Client: The target is a LytTr DNA-binding domain-containing protein from Chitinophaga, and the binder is a nanobody.

Target sequence: MKEGILIFTKNGIHEVVFYEEIIYITVQKHYILLKLTDGRSLPAKYSLKQIEKQLPPNIFFRTHRNYIVSLRCIKSVGADTIIVKGGDEILLTQEIRKSFFNLFTVIGSGENEGARDGISPPRDRISPPRALSSKPPQNPS

Starting nanobody: DVQLVESGGGLVQPGGSLRLSCAASESGNGKYPMAWYRQGPGEQRELVAVIDDDGEPFYADSVKGRFTISRDNAKNMVYLLMSNLRPEDTAVYYCNRNDGGPWGQGTQVTVSS

Modelled complex:
């Protein structure tokens, strides 16, 4: 139904951001920061809680208190992180990890880290990289 | 369309300061947020700072407290005052209206001991 985000400005030149342009949304203090596919980052005075309610849940998913990701822009999934288009790493909480995986058709186990051997039950053999925090520093509000 | 020209880069020692300038070819840019980005060797371009149409700044955490963005709409200028520079601030710096327009050539900042 909706095509994207319209950000009203005081000067009357309002900004249009289509959903397909958004890689992820994060927060810094009283701003959300929209990371876009063309390399732009747009700050707007709003909250992740507010924008989450307005975004289509089949396209965007809240992965962490500080992150909403576009499902279309995900490259890979690790233990505690998601790597997105452009190479950024987005935090994924353990609490919502199962809900996140339910959005995908899963081949293999998909739930645990255990390496398969002759004794262990078959598990997902493609282990994500260990979570390394390489995201830019953020100031929580 | 608007043309933006970056200047003021150079070689500076760690702890030093530089002031970057962004000159716009057209008037009326005070209506738009203006941004500085940077791109280090082998890295993606990243946001450094934004100044909105009200003059309110936003800073990336990596530069907060060290960099100051400002604008002079009468002169169609945007500035980035960089203080306490570090080697990791070495990059080509670009200004942009943050509207998806083309990038200029930027200005090189090199922080080296």
């Amino acid at each position: 139904m909706k095509e994207g985000i319209l950000i009203f400005t005081k000067n009357g030149i309002h900004e249009v951001v289509f959903y397909e342009e958004i890689i992820y949304i994060t927060v810094q203090k009283h701003y959300i920061l929209l990371k876009l596919t063309d390399g732009r980052s747009l700050p707007a005075k709003y909250s992740l809680k507010q924008i989450e309610k307005q975004l289509p849940p089949n396209i965007f998913f809240r992965t962490h208190r500080n992150y909403i990701v576009s499902l279309r822009c995900i490259k890979s999934v690790g233990a505690d992180t998601i790597i997105v288009k452009g190479g950024d790493e987005i935090l994924l909480t353990q609490e919502i990890r199962k809900s996140f995986f339910n959005l995908f058709t899963v081949i293999g186990s998909g739930e645990n880290e255990g390496a398969r051997d002759g004794i262990s039950p078959p598990r997902d053999r493609i282990s994500p990289p260990r979570a390394l925090s390489s995201k830019p520093p953020q100031n929580p509000s | 369309d608007v043309q933006l020209v970056e200047s003021g880069g150079g070689l500076v020692q760690p702890g030093g300061s530089l002031r970057l300038s962004c000159a716009a070819s057209e008037s009326g840019n005070g209506k738009y947020p203006m941004a500085w980005y940077r791109q280090g060797p082998g890295e993606q371009r990243e946001l450094v700072a934004v100044i909105d149409d009200d003059g309110e700044p936003f800073y990336a955490d990596s530069v907060k407290g060290r960099f100051t963005i400002s604008r002079d709409n009468a002169k169609n200028m945007v500035y980035l005052l960089m203080s306490n520079l570090r080697p990791e601030d070495t990059a080509v710096y670009y200004c942009n209206r943050n509207d998806g327009g083309p990038w200029g050539q930027g200005t090189q900042v090199t922080v080296s001991s």

How does this design sit on the target?

Consultant: The structures and binding effects here are all computed predictions, not measurements. Numbering runs sequentially along each chain, without an antibody scheme.

The nanobody's CDR1 lays K31 and Y32 against target I13. In CDR2, D54 and E56 form salt bridges with target K10 and K45 respectively, while F58 rests on a strand surface made of target Q28, Y31, L33 and P43. Framework Y37 and CDR3 N98 hold target R40 and the backbone of S41.

Client: What comes of N29→L + D54→S?

Consultant: This mutant is a better predicted binder and becomes the running best. S54 trades the salt bridge with target K10 for a hydrogen bond. Binder D53 gains a bond to that lysine's backbone, while binder K31 loses its backbone bond to target N11. Position 29 in CDR1 has no lasting contact before or after, but either mutation could be responsible.

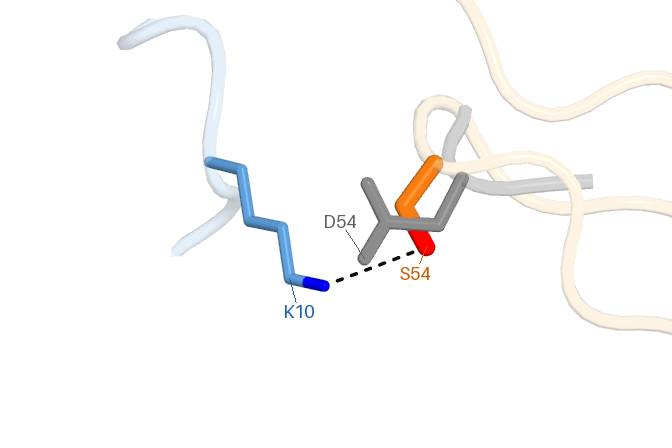
Binder D54→S beside target K10, with the old side chain gray, the new one orange and the target blue. Each close-up shows one of several predicted models, with close polar atoms joined by dashes; the discussion ignores those that don't recur across predictions.

Client: And F58→L + D99→E?

Consultant: It is far inferior to the running best by the score, and cannot be placed reliably on the target. Leucine lacks the broad ring that covers target Q28, Y31, L33 and P43, a plausible cost. D99 in CDR3 only grazes target R40, though lengthening it may also matter.

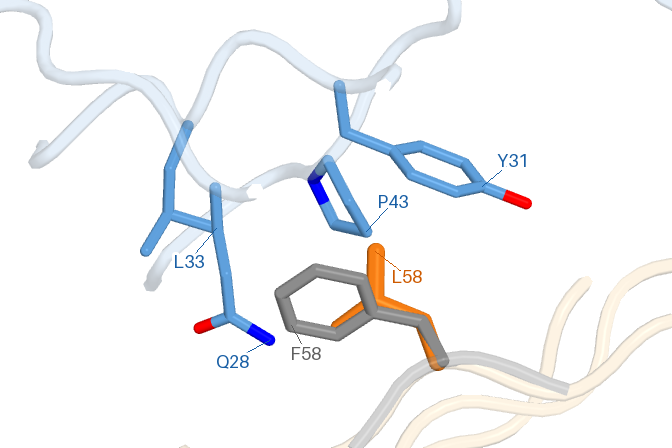
Binder F58→L, overlaid on the earlier pose, with target Q28, Y31, L33 and P43.

Client: How about D52→F + D99→Q?

Consultant: The pair is superior by the score, and both mutations carry forward. In CDR2, an aspartate with no consistent partner becomes a ring against target Y31 and P43. Q99 bonds to the backbone of target I13 and lies against E15, where a neutral amide may suit better than an acid. Binder N98 loses its bond to the target's S41 backbone. Either new set of contacts could explain the gain.

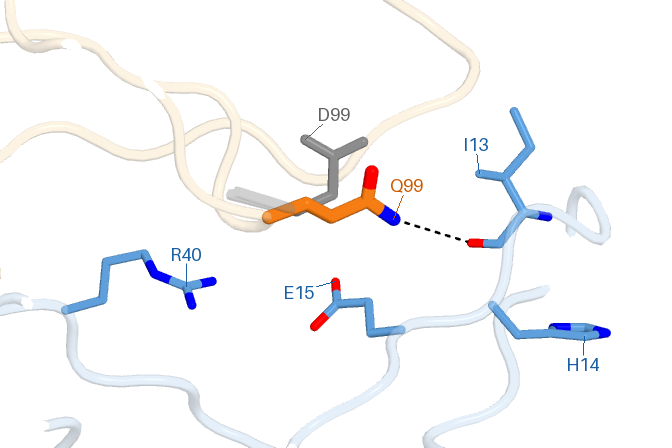
Binder D99→Q with target I13, H14, E15 and R40.

Client: What does G30→N + E56→N do?

Consultant: It makes a much poorer predicted binder, with no dependable binding arrangement. E56 hydrogen-bonds to target Y31 and pairs with K45, and asparagine is shorter and uncharged. G30 in CDR1 only brushes target N11, but glycine may permit a loop shape that other residues resist.

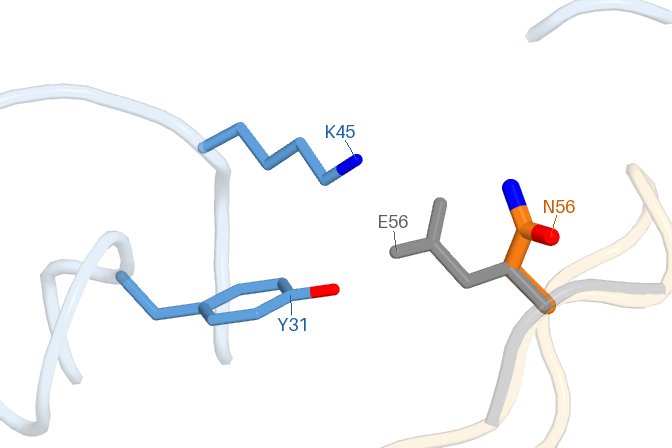
Binder E56→N, overlaid on the earlier pose, with target Y31 and K45.

Client: And K31→R + Y59→F?

Consultant: Predicted binding is about unchanged, so the running best stays. Arginine lies against target I13 just as lysine does. CDR2 position 59 bonds to target Q28 through its backbone, which may explain why the tyrosine hydroxyl seems dispensable.

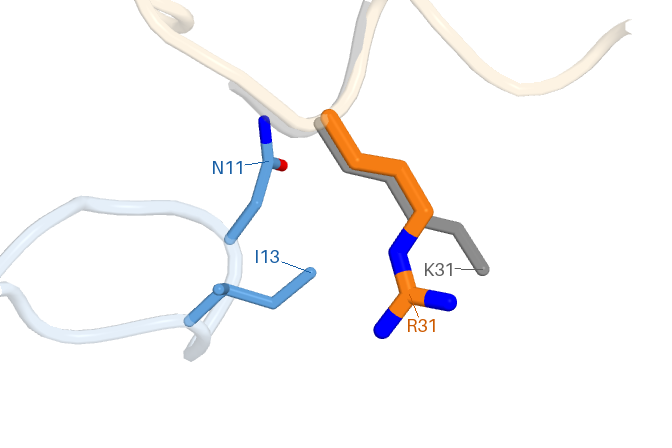
Binder K31→R with target N11 and I13.

Client: How does G30→N + F52→Y fare?

Consultant: By the score it is far inferior, and its placement is uncertain. Tyrosine adds a hydroxyl to the ring meeting target Y31 and P43, where a polar group may be hard to accommodate. However, both mutants carrying G30→N fare badly, so the glycine near target N11 could be what matters.

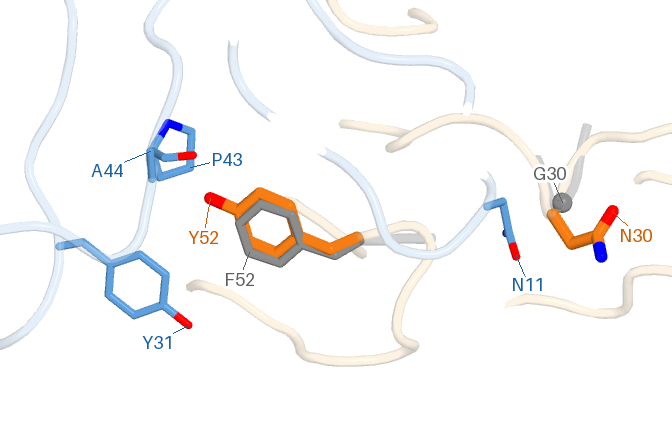
Binder G30→N + F52→Y, overlaid on the earlier pose, with target N11, Y31, P43 and A44.

Client: What about K31→I + N98→R?

Consultant: This is a far poorer predicted binder, without a trustworthy pose. In the running best, N98 lies against target L42 and bonds through its backbone to R40. Arginine could crowd that spot and repel R40. Branched isoleucine might also fit target I13 less well than the flexible lysine does.

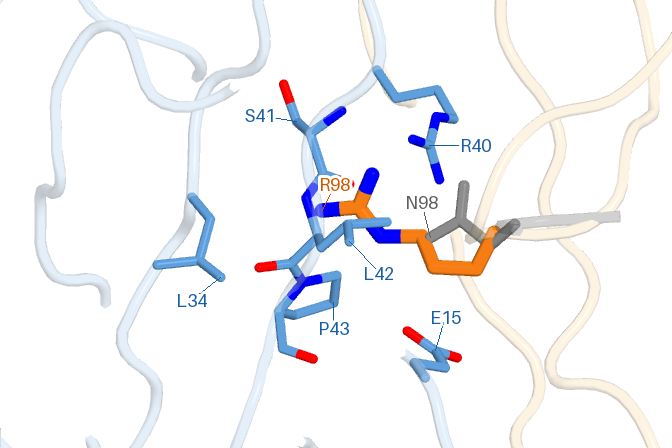
Binder N98→R, overlaid on the earlier pose, with target E15, L34, R40, S41, L42 and P43.

Client: And D53→T + N98→F?

Consultant: The mutant is greatly inferior by the score, and no convincing complex emerges. D53 in CDR2 bonds to the backbone of target K10 and N11, which threonine may not manage. Phenylalanine may be too bulky beside target R40 and L42. The two effects cannot be separated.

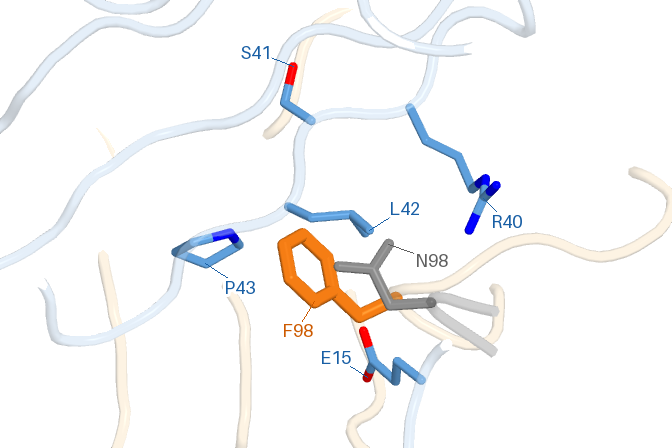
Binder N98→F, overlaid on the earlier pose, with target E15, R40, S41, L42 and P43.

Client: What happens with Y32→T + G100→I?

Consultant: A much poorer predicted binder results, and where it sits is unclear. Threonine removes the CDR1 ring that leans on target I13. Isoleucine adds bulk to a CDR3 glycine that just skims target R40. Lost packing or a strained loop could each account for it.

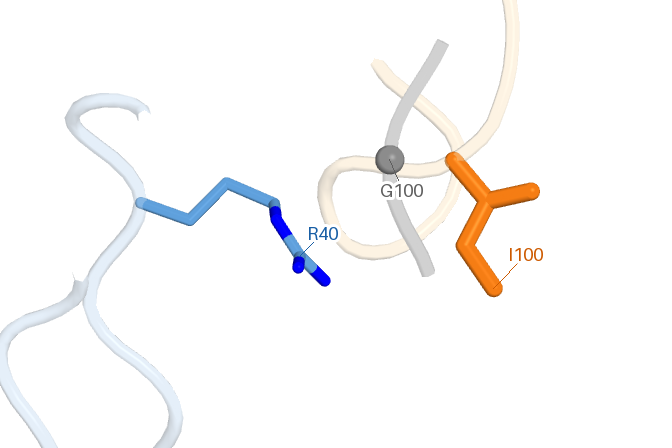
Binder G100→I, overlaid on the earlier pose, with target R40.

Client: And D53→A + Q99→Y?

Consultant: It is inferior to the running best by the score. Alanine cannot make the aspartate's bonds to the backbone of target K10 and N11. Tyrosine gives up the glutamine's contacts with target I13 and E15 and hardly reaches R40. Both sites lose their hold on the target's backbone, which probably explains the decline.

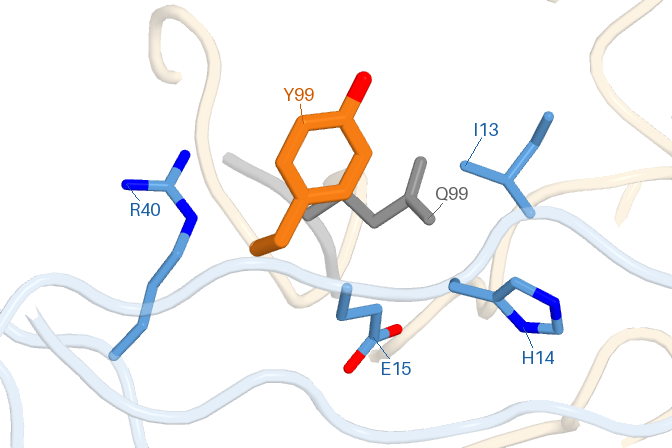
Binder Q99→Y with target I13, H14, E15 and R40.

Client: How about S54→D + G101→S?

Consultant: This is a better predicted binder and the new running best. S54 by now scarcely meets target K10, and aspartate restores the packing and salt bridge. Binder P33 also gains contact with target T9, and binder N98 now touches and hydrogen-bonds to target E15. CDR3 position 101 has no stable contact either way, but might influence the loop. The salt bridge cannot take sole credit, especially as the earlier mutant that removes it also improves.

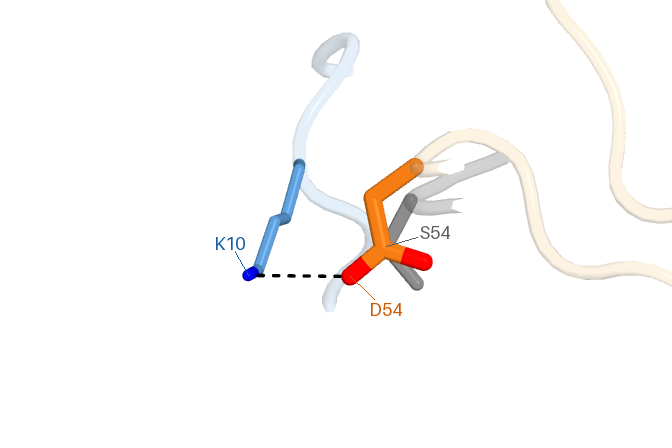
Binder S54→D with target K10.

Client: What does V50→I + F52→W give?

Consultant: A mutant far inferior by the score. Both enlarged CDR2 side chains still touch target P43, but tryptophan loses target Y31 and the nanobody shifts. Binder K31, P33 and D53 lose their links to target I13, T9 and the K10 backbone respectively. The extra bulk seems to displace the binder from that loop.

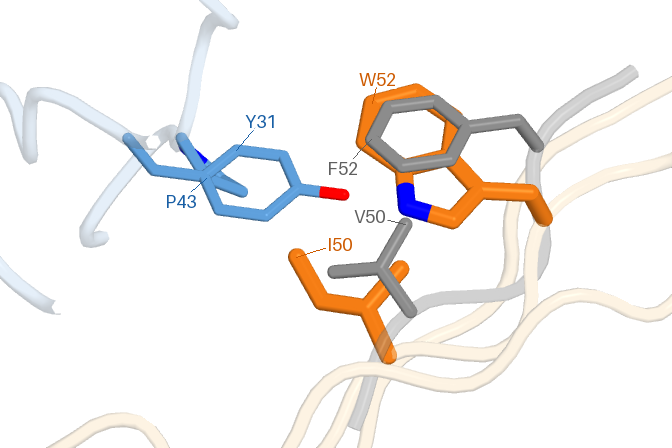
Binder V50→I + F52→W with target Y31 and P43.

Client: And D54→N + N98→R?

Consultant: It is a much poorer predicted binder, with no reliable fit. N54 lacks the charge to pair with target K10, and arginine replaces a compact amide nestled among target E15, R40 and L42. Every mutant that enlarges position 98 fares badly, suggesting limited room, though each carries another mutation too.

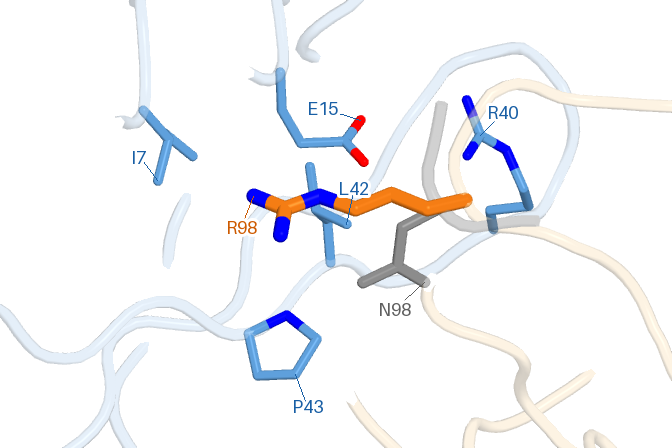
Binder N98→R with target I7, E15, R40, L42 and P43.

Client: What about D53→R + D54→S?

Consultant: By the score, this pair is far inferior. R53 keeps a bond to the backbone of target N11 but not K10, and S54 loses hold of K10. The nanobody moves, parting binder K31 and Q99 from target I13 and binder P33 from target T9. Since serine at 54 is tolerated earlier, suspicion falls on the arginine, or on losing both acids beside a lysine.

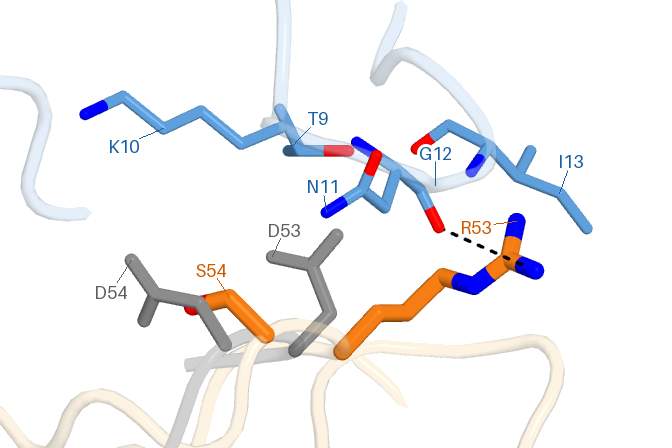
Binder D53→R + D54→S with target T9, K10, N11, G12 and I13.

Client: And D54→Y + Y59→L?

Consultant: That mutant is a far poorer predicted binder. Tyrosine still lies against target K10 but cannot form a salt bridge. L59 keeps the backbone bond to target Q28, and framework L47 even gains contact with target P43. The lost charge may contribute, but the contacts do not explain so large a drop.

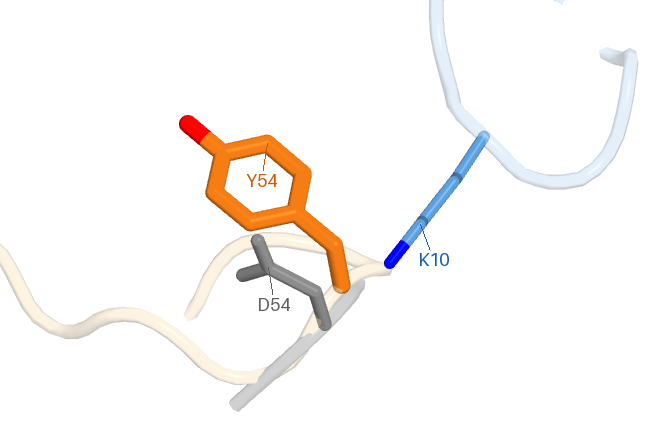
Binder D54→Y with target K10.

Client: Which design is best overall?

Consultant: The one carrying N29→L + D52→F + D99→Q + G101→S, with position 54 back to aspartate. It is a far better predicted binder than the start, and its interface is modelled with confidence.

Final nanobody: DVQLVESGGGLVQPGGSLRLSCAASESGLGKYPMAWYRQGPGEQRELVAVIFDDGEPFYADSVKGRFTISRDNAKNMVYLLMSNLRPEDTAVYYCNRNQGSPWGQGTQVTVSS

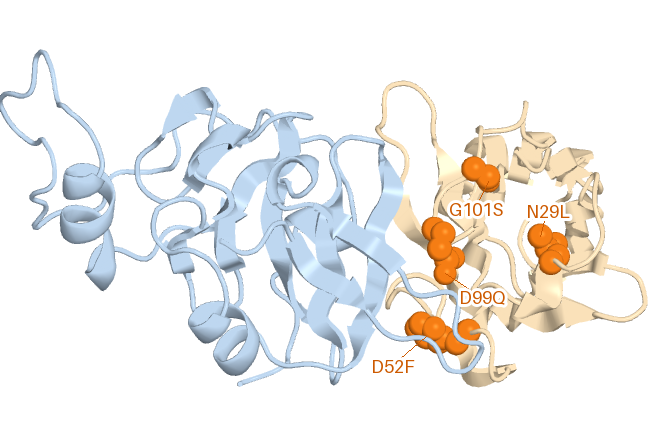
The final complex, with the target pale blue, the binder pale orange and side chains that differ from the start as orange spheres.

Client: So what does this target want from a binder?

Consultant: On the strand surface around target Y31 and P43, the predictions favor phenylalanines at binder 52 and 58, with a compact valine at 50. At the target's K10 and N11 loop, they favor aspartate at 53 for backbone hydrogen bonds, and aspartate or possibly serine at 54. Target I13 is well served by binder Y32 and by lysine or arginine at 31. Near target E15, they favor the neutral amides N98 and Q99. Framework Y37, L47 and W103 complete the interface along target G39 to S41, though no mutant tests them.

The predictions favor avoiding extra bulk at binder 50, 52 and 98, and keeping the rings at 32 and 58, the acids at 53 and 56, and the glycines at 30 and 100. Because the mutations come in pairs, each single-position preference remains an inference.